The binder studied here covers a surface at the N-terminal end of its target, a plasmid stabilization protein from Opitutae (the sequence may be a single domain of it). A short strand runs beside two helices there, presenting leucines and other nonpolar side chains among charged ones. The binder is a nanobody, whose binding loops are CDR1, CDR2 and CDR3. Every structure and binding effect that follows is computed, and however reasonable it looks, none has been measured.

Target sequence: MPVELRLSKRFLKSLQKLSDEEHARVEDALIRLQKIWGAPHQHTGLSIRRLHSGYFECRAGLDLRIVYRISLDGLEIVLAGNHDDVRRLLRNE

Starting nanobody: QVQLVESGGGLVQAGGSLRLSCAASERTFSLLPVGWFRQAPGKEREFVAAINWLGDITDYADSVKGRFTISRDNNKNTISLQMNSLKPEDTAVYYCAADPSSRISRRPEDYDHWGQGTQVTVSS

Here is the predicted structure of the unmutated complex.
Amino acid sequence: MPVELRLSKRFLKSLQKLSDEEHARVEDALIRLQKIWGAPHQHTGLSIRRLHSGYFECRAGLDLRIVYRISLDGLEIVLAGNHDDVRRLLRNE
Amino acid sequence: QVQLVESGGGLVQAGGSLRLSCAASERTFSLLPVGWFRQAPGKEREFVAAINWLGDITDYADSVKGRFTISRDNNKNTISLQMNSLKPEDTAVYYCAADPSSRISRRPEDYDHWGQGTQVTVSS
Repeated sequence: MPVELRLSKRFLKSLQKLSDEEHARVEDALIRLQKIWGAPHQHTGLSIRRLHSGYFECRAGLDLRIVYRISLDGLEIVLAGNHDDVRRLLRNE
Repeated sequence: QVQLVESGGGLVQAGGSLRLSCAASERTFSLLPVGWFRQAPGKEREFVAAINWLGDITDYADSVKGRFTISRDNNKNTISLQMNSLKPEDTAVYYCAADPSSRISRRPEDYDHWGQGTQVTVSS
């Protein structure tokens, strides 16, 4: 059973800056993230890592990342962006 | 801002079929769950069907199960409602709506973005 994804307002705003190609890569990464939840040995191509302040990051492309948090009933998706966008998010924590 | 536009309504005889479409102006629509609701004159807006952003989780009101099918095509940024075996009781204005919380819901108050509606009339 796939995990529930909650898309935050910050995440939705971050998508407005992306090209159609980048948007498609984010969608694909979210599909992969949802499907591998609970089966961590299958996360090839996502490059999941833990960040500061309880955030996690997966890759949607060479310069495109998705930041999320784990909640009781699923994942909260916080941001899509490049490494600078992620650094900015973490700096404000 | 997401703008939603329904199309495909019209007049049809009982037992007939219609296909409604919901199109959005914003690409972020592809990541939102969408619900179809309907409202007959003098009645409250009622849930018809909903679909999550992946299209793999759907929900239907009991009154339409087996007759209506919701689907989405994120390449075209559209949601469709195929309505078969239509009954006069299906006559209503049909609305599509999008929920920013990423969960499907039967409650109209959980949806932030609404279309203007399309009329479906089913004659005897």

Residues are numbered sequentially along each chain, without an antibody numbering scheme. Each step swaps residues in the template, the best nanobody so far, and the contact partners named for them always belong to the target.

The first step changes proline 33 to methionine in CDR1 and serine 101 to asparagine in CDR3. The starting nanobody has no reliable placement on the target, so neither old residue has known partners. Predicted affinity rises, and this design becomes the template. Met33 makes no lasting contact, while Asn101 only grazes the target's Glu4, Leu5 and Arg6. Such light contact does not explain the gain.

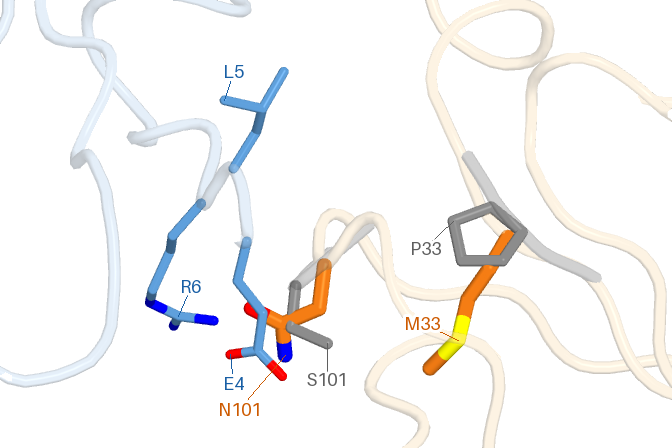
Serine 101 to asparagine and proline 33 to methionine near target Glu4, Leu5 and Arg6, with the old binder laid onto the new pose (old side chains gray, new ones orange, target residues blue). Each close-up shows one of several predicted models, with close polar atoms joined by dashes; the discussion ignores those that don't recur across predictions.

Next come serine 30 to aspartate and proline 100 to isoleucine. Ser30 in CDR1 hydrogen-bonds to the target's Glu27, and Pro100 in CDR3 rests on Leu7. The pair is predicted to destabilize the complex. The variant cannot be placed with confidence. Aspartate may be repelled by Glu27, and losing proline may loosen the loop, but the effects cannot be separated.

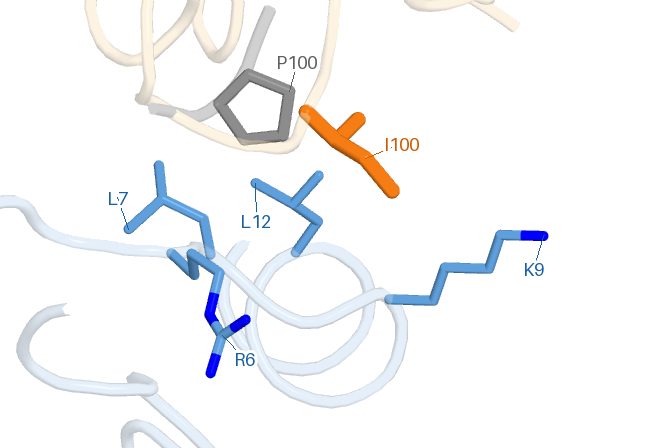
Proline 100 to isoleucine, with target Arg6, Leu7, Lys9 and Leu12.

The third step swaps arginine 27 to aspartate and aspartate 112 to tryptophan. Arg27 in CDR1 hydrogen-bonds to the target backbone at Leu15 and Leu18, forms a salt bridge with Asp20 and lies against His23. Asp112 in CDR3 has no regular partner. This variant is expected to be a weaker binder, and its position is uncertain. The charge reversal is the likelier cause, since aspartate cannot donate those hydrogen bonds and would repel Asp20.

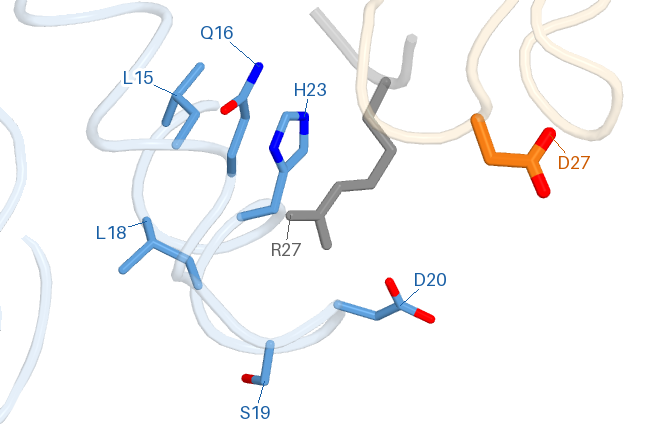
Arginine 27 to aspartate, laid onto the earlier design's pose, with target Leu15, Leu18, Asp20 and His23.

Step four changes arginine 103 to asparagine. This CDR3 arginine lies against the target's Glu4 and forms a salt bridge with it. Predicted affinity rises sharply, and the variant is the new template. Asn103 still touches Glu4 and hydrogen-bonds to the backbone of Pro2. Elsewhere, the binder's Trp53 gains packing and a hydrogen bond with Gln34, and its Pro100 pairs backbone to backbone with Leu7. The shorter side chain probably lets CDR3 settle against the strand, which may be worth more than a salt bridge.

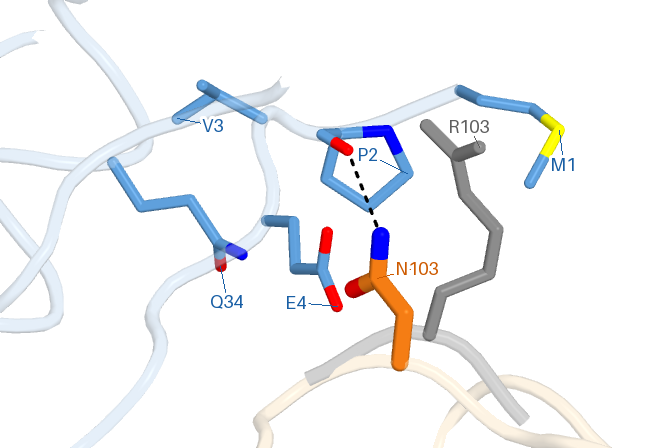
Arginine 103 to asparagine, with target Pro2, Glu4 and Gln34.

Step five combines tryptophan 53 to proline with proline 100 to phenylalanine. Trp53 in CDR2 covers the target's Leu5, Leu30, Ile31 and Gln34, hydrogen-bonding to the last. Pro100 has its backbone bond to Leu7 and touches both Leu7 and Leu12. The design is predicted to bind far worse, and no dependable binding mode emerges. Proline probably cannot cover the nonpolar patch that tryptophan does, and phenylalanine may also crowd the strand.

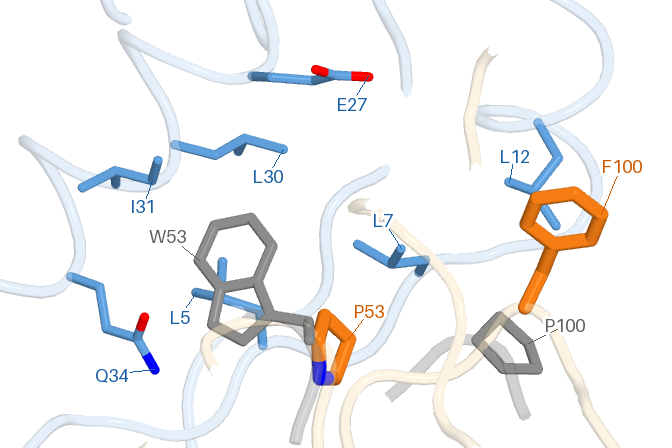
Tryptophan 53 to proline and proline 100 to phenylalanine, with target Leu5, Leu7, Leu30, Ile31 and Gln34.

Isoleucine 57 to tyrosine and proline 100 to valine follow in step six. Ile57 in CDR2 leans on the target's Pro2, and Pro100 sits against Leu7 and Leu12. Together the swaps are predicted to be very harmful. Val100 keeps its backbone bond and packing with Leu7 but misses Leu12, Tyr57 finds no lasting partner, and the binder's Trp53 stops packing against Gln34. These scattered losses suggest a looser fit, for which either swap could be responsible.

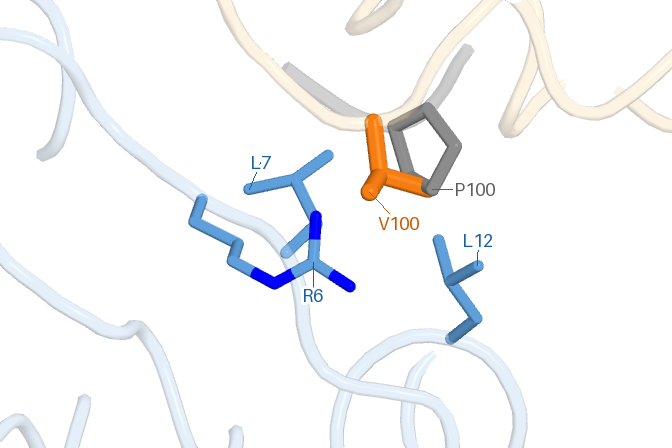
Proline 100 to valine, with target Arg6, Leu7 and Leu12.

Step seven swaps serine 102 to methionine. Ser102 in CDR3 nestles against the target's Leu5, bonds to that residue's backbone through both its own backbone and its hydroxyl, and also hydrogen-bonds to Gln34. Predicted affinity falls steeply, and the binder has no well-defined position. Methionine lacks the hydroxyl and is probably too long for a place where the backbones meet.

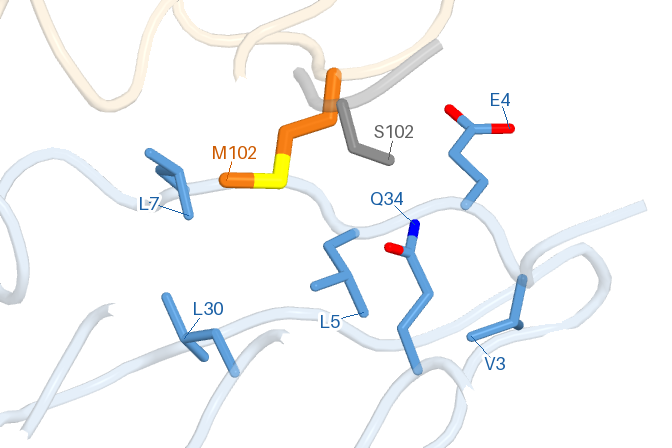
Serine 102 to methionine, with target Glu4, Leu5, Leu7 and Gln34.

In step eight, proline 100 to serine accompanies asparagine 103 to arginine. The proline holds the target's Leu7 and Leu12, while the asparagine touches Glu4 and bonds to the Pro2 backbone. The result is expected to be a much weaker binder. Ser100 and Arg103 only lie against Leu7 and Glu4 respectively, without the hydrogen bonds. The binder's Trp53 also releases Gln34, and its Ile57 leaves Pro2. Much of step four is undone, which casts suspicion on the arginine.

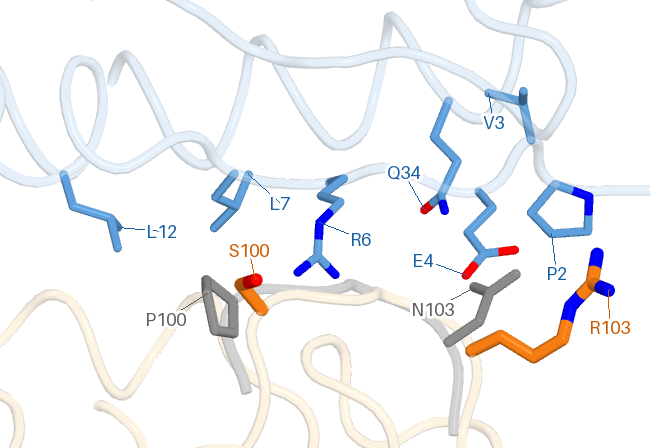
Proline 100 to serine and asparagine 103 to arginine, with target Pro2, Glu4, Leu7 and Leu12.

Step nine changes aspartate 99 to glycine, at a CDR3 position with no regular target partner. The swap is predicted to be harmless, with no clear gain, so the template stands. Gly99 also stays clear of the target, although the binder's Asn103 adds hydrogen bonds to Glu4. The aspartate side chain seems dispensable.

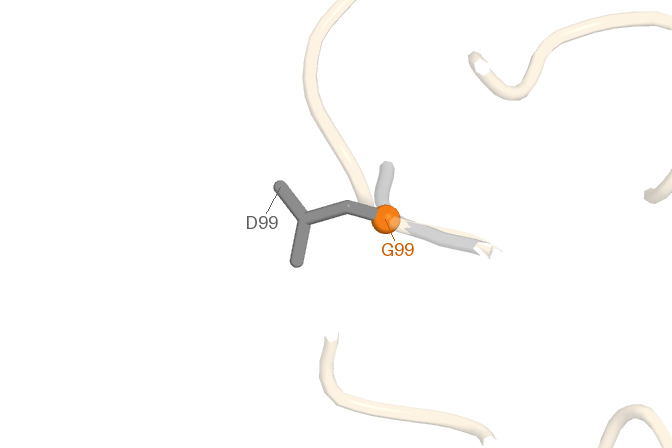
Aspartate 99 to glycine, with no target residue close enough to be drawn.

Step ten makes three swaps: isoleucine 57 to threonine, asparagine 101 to serine and isoleucine 104 to valine. Ile57 touches the target's Pro2, Asn101 now packs and hydrogen-bonds with Glu4, and Ile104 in CDR3 has no consistent contact. Predicted affinity holds about level, and the template is kept. Thr57 loses Pro2, Ser101 rests on Arg6, and Val104 remains unengaged. A new hydrogen bond from the binder's Asn103 to Glu4 may offset the losses.

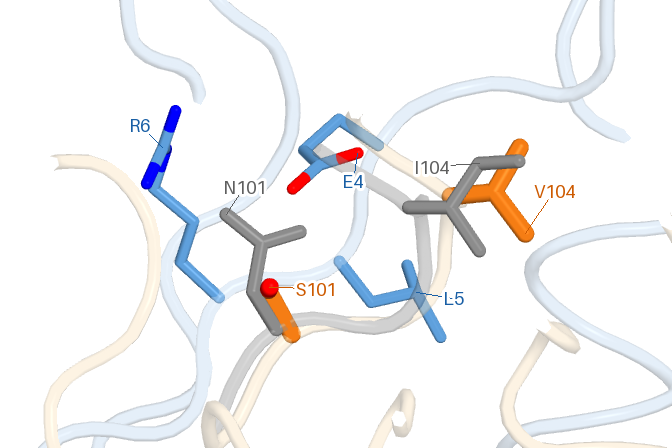
Asparagine 101 to serine and isoleucine 104 to valine, with target Glu4, Leu5 and Arg6.

Step eleven pairs proline 100 to isoleucine with serine 102 to leucine. The old residues bond to the target's backbone at Leu7 and Leu5 respectively. The swaps are predicted to destabilize the complex severely, leaving no trustworthy arrangement of the chains. As with methionine, a bulky nonpolar residue at 102 may prevent backbone pairing, though Ile100 could contribute.

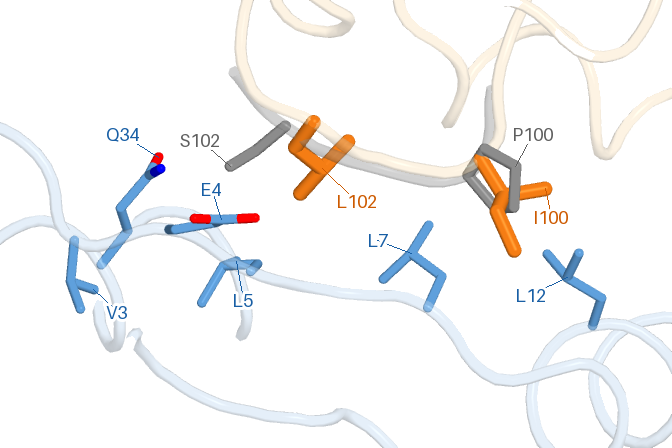
Proline 100 to isoleucine and serine 102 to leucine, with target Leu5, Leu7, Leu12 and Gln34.

Step twelve swaps leucine 31 to valine. Leu31 in CDR1 lies against the target's Leu7 and Glu27. Predicted affinity falls a long way. Val31 keeps both partners and adds Leu15, and the binder's Ser30 and Asn103 pick up His23 and Met1 respectively. However, its Arg27 loses the bond to the Leu15 backbone, and its Trp53 no longer packs against Gln34. The shorter, beta-branched side chain may shift the binder, though these contacts hardly explain so large a drop.

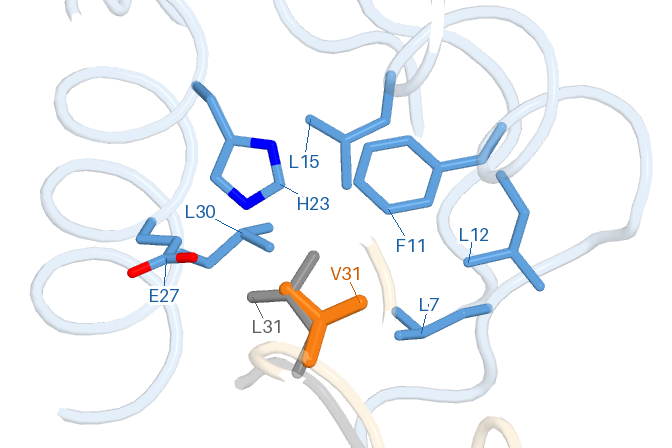
Leucine 31 to valine, with target Leu7, Leu15, His23 and Glu27.

Step thirteen brings together aspartate 99 to glycine, asparagine 101 to serine and isoleucine 104 to valine. Of the old residues, only Asn101 engages the target, at Glu4. The combination is predicted to stabilize the complex and becomes the template. Ser101 keeps a hydrogen bond to Glu4, while Gly99 and Val104 make no lasting contact. The binder's Leu31 leaves Leu7, and its Asn103 loses the bond to Pro2. Contacts do not account for the gain, but swaps that changed little in steps nine and ten may together give CDR3 a more favorable shape.

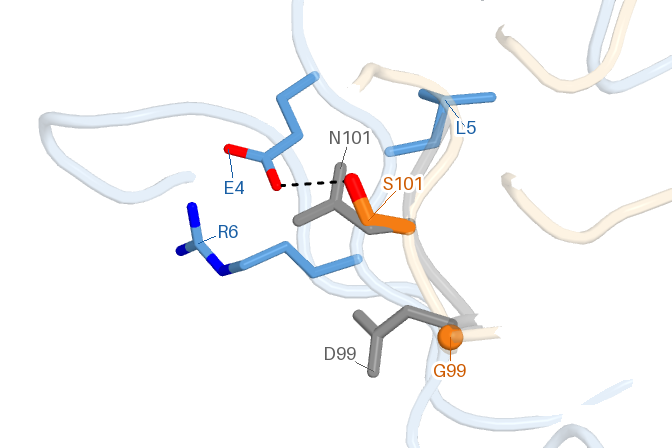
Asparagine 101 to serine and aspartate 99 to glycine, with target Glu4, Leu5 and Arg6.

Step fourteen tests proline 100 to serine alone. In this template, Pro100 packs against the target's Leu7 and bonds to its backbone. The swap is predicted to be harmless but no improvement, so proline stays. Ser100 preserves both interactions, and the binder's Asn103 regains its bond to Pro2. The proline ring thus seems unnecessary here, further implicating arginine in step eight, although the template then was different.

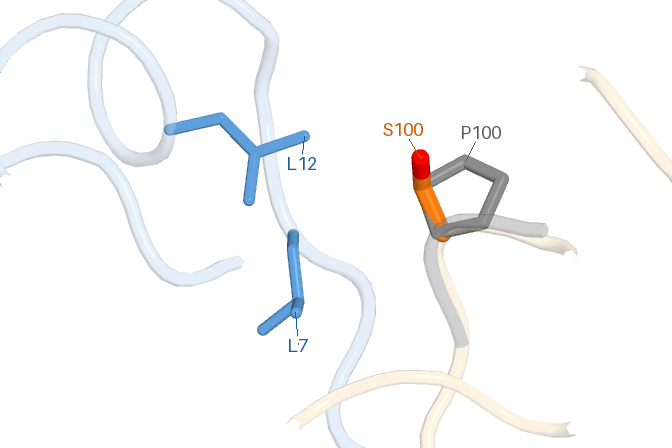
Proline 100 to serine, with target Leu7 and Leu12.

Step fifteen changes arginine 27 to leucine, tryptophan 53 to tyrosine and leucine 54 to isoleucine. Arg27 bonds to the target backbone at Leu15, Leu18 and Ser19, besides engaging Asp20 and His23. In CDR2, Trp53 covers Leu5, Leu30 and Ile31, and Leu54 touches Ile31. This design is predicted to bind much worse. Leu27 lies against Asp20 and His23, bonding to the latter through its backbone, but arginine's hydrogen bonds and salt bridge are gone. Tyr53 bonds to Gln34 yet packs only on Ile31, which Ile54 also retains. The losses at 27 and 53 are both plausible causes.

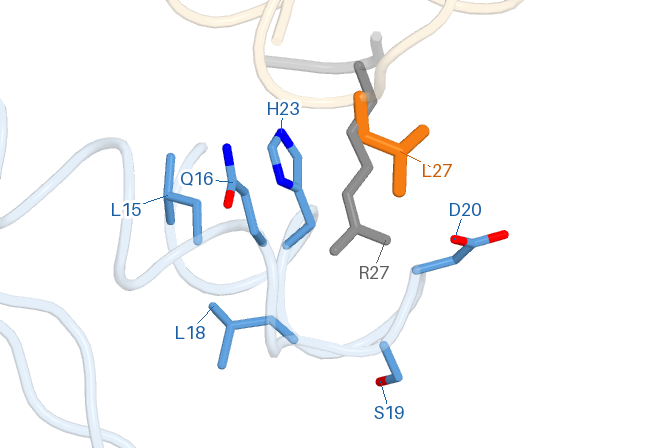
Arginine 27 to leucine, with target Leu15, Leu18, Ser19, Asp20 and His23.

Step sixteen introduces leucine 31 to phenylalanine, leucine 32 to methionine and leucine 54 to methionine. Leu31 now touches the target's Phe11 and Glu27, its CDR1 neighbor Leu32 brushes Leu7 and Leu12, and Leu54 rests on Ile31. Predicted affinity is essentially unchanged, and the template remains. Phe31 reaches additionally to Leu15, His23, Val26 and Leu30, Met32 settles on Leu12, and Met54 keeps Ile31. The binder's Ser30 bonds to His23, while its Arg27 moves against Asp20 but loses the bonds to Leu15 and Ser19. Those losses may cancel the extra packing.

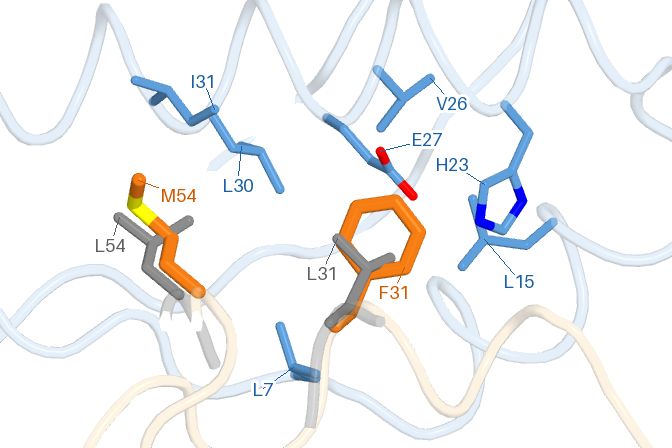
Leucine 31 to phenylalanine and leucine 54 to methionine, with target Leu15, His23, Val26, Leu30 and Ile31.

Serine 101 to threonine and serine 102 to phenylalanine make up step seventeen. Ser101 hydrogen-bonds to the target's Glu4, and Ser102 to the Leu5 backbone. A far weaker binder is expected. Thr101 touches Glu4 but bonds to Arg6 instead. Phe102 packs against Leu5 and Leu7 without serine's hydrogen bonds, and the binder's Trp53 loses Leu5. Bulk at 102 again looks costly, although threonine's share is unknown.

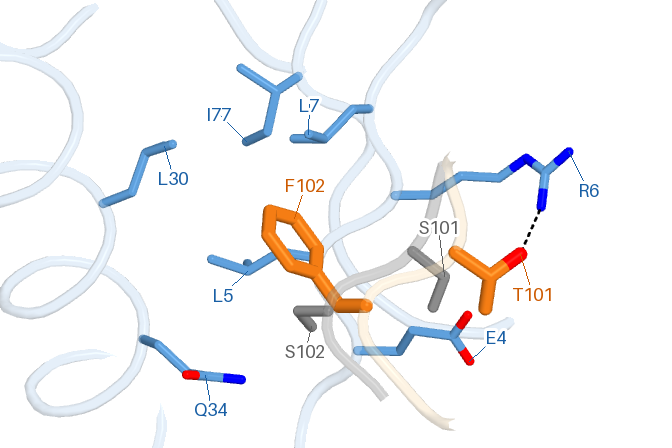
Serine 101 to threonine and serine 102 to phenylalanine, with target Glu4, Leu5, Arg6 and Leu7.

Step eighteen swaps serine 101 to aspartate, replacing the hydroxyl that bonds to the target's Glu4. The change is predicted to be strongly harmful. Asp101 forms a salt bridge with Arg6 but also presses its negative charge close to Glu4. The repulsion and the lost hydrogen bond apparently outweigh the new attraction.

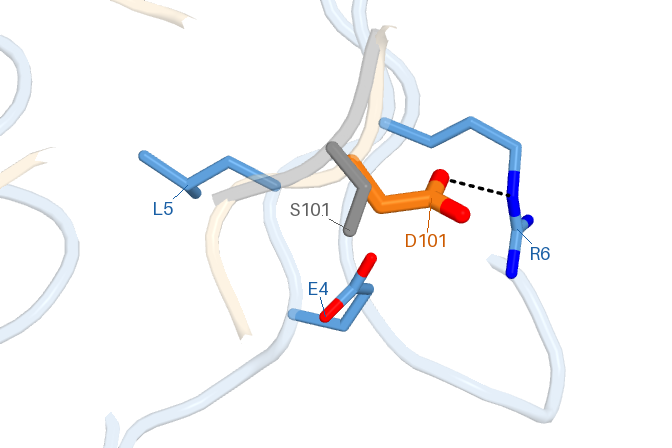
Serine 101 to aspartate, with target Glu4, Leu5 and Arg6.

Step nineteen changes leucine 31 to proline, serine 101 to arginine and asparagine 103 to serine. Leu31 lies against the target's Phe11 and Glu27, while Ser101 and Asn103 both engage Glu4. Predicted affinity falls heavily. Pro31 touches only Leu7, Ser103 hydrogen-bonds to Glu4, and Arg101 packs against Glu4 but comes near the like-charged Arg6. The binder's Leu32 gains Leu12, while its Arg27 loses Ser19 and its Ile57 loses Pro2. Repulsion at 101 and a reshaped CDR1 may both contribute.

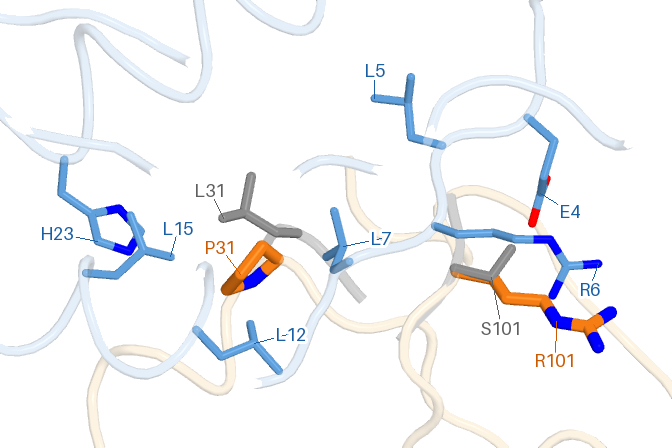
Leucine 31 to proline and serine 101 to arginine, with target Glu4, Arg6, Leu7 and Leu15.

The best design overall is the template from step thirteen. It differs from the start by Met33, Gly99, Asn103 and Val104, with position 101 back to serine. It is predicted to bind far better than the starting nanobody, and its interface is modelled with confidence.

Final nanobody: QVQLVESGGGLVQAGGSLRLSCAASERTFSLLMVGWFRQAPGKEREFVAAINWLGDITDYADSVKGRFTISRDNNKNTISLQMNSLKPEDTAVYYCAAGPSSNVSRRPEDYDHWGQGTQVTVSS

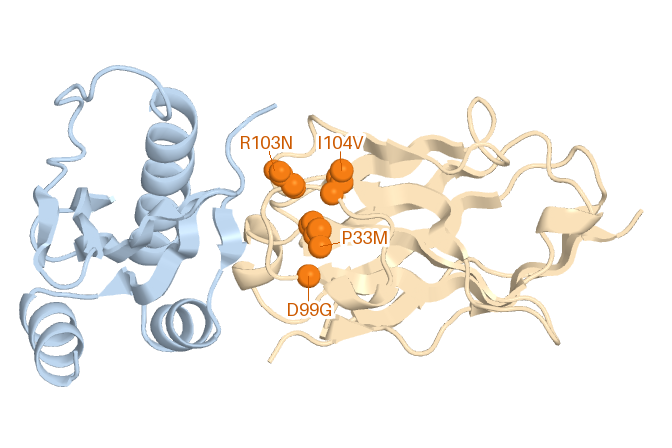
The whole final complex, with the target pale blue, the binder pale orange and the side chains that differ from the start as orange spheres.

Along the target's strand, the predictions favor a CDR3 that lies close enough to pair backbones with Leu5 and Leu7. Binder position 102 is best left as serine, since every bulky replacement comes with a large predicted loss. Position 100 accepts proline or serine, while larger nonpolar residues appear only in poorer combinations. Position 101, near the oppositely charged Glu4 and Arg6, suits a small neutral hydrogen-bonding residue, and charge of either sign is best avoided. At 103, asparagine is strongly favored over arginine.

On the helices, the predictions favor keeping the binder's Arg27 for the target's Asp20 and the backbone around Leu15 to Ser19, with Thr28 against Leu15 and Ser30 bonded to Glu27. Binder position 31 suits leucine, or phenylalanine in the combination tried, but not valine. The broad ring of Trp53 suits the patch formed by the target's Leu5, Leu30 and Ile31, supported by the binder's Leu54 on Ile31 and Ile57 on Pro2. The evidence for binder positions 27 and 53 comes from combined swaps and is less direct. Throughout, the predictions give little reward to added bulk or a new salt bridge when it costs existing hydrogen bonds or puts like charges side by side.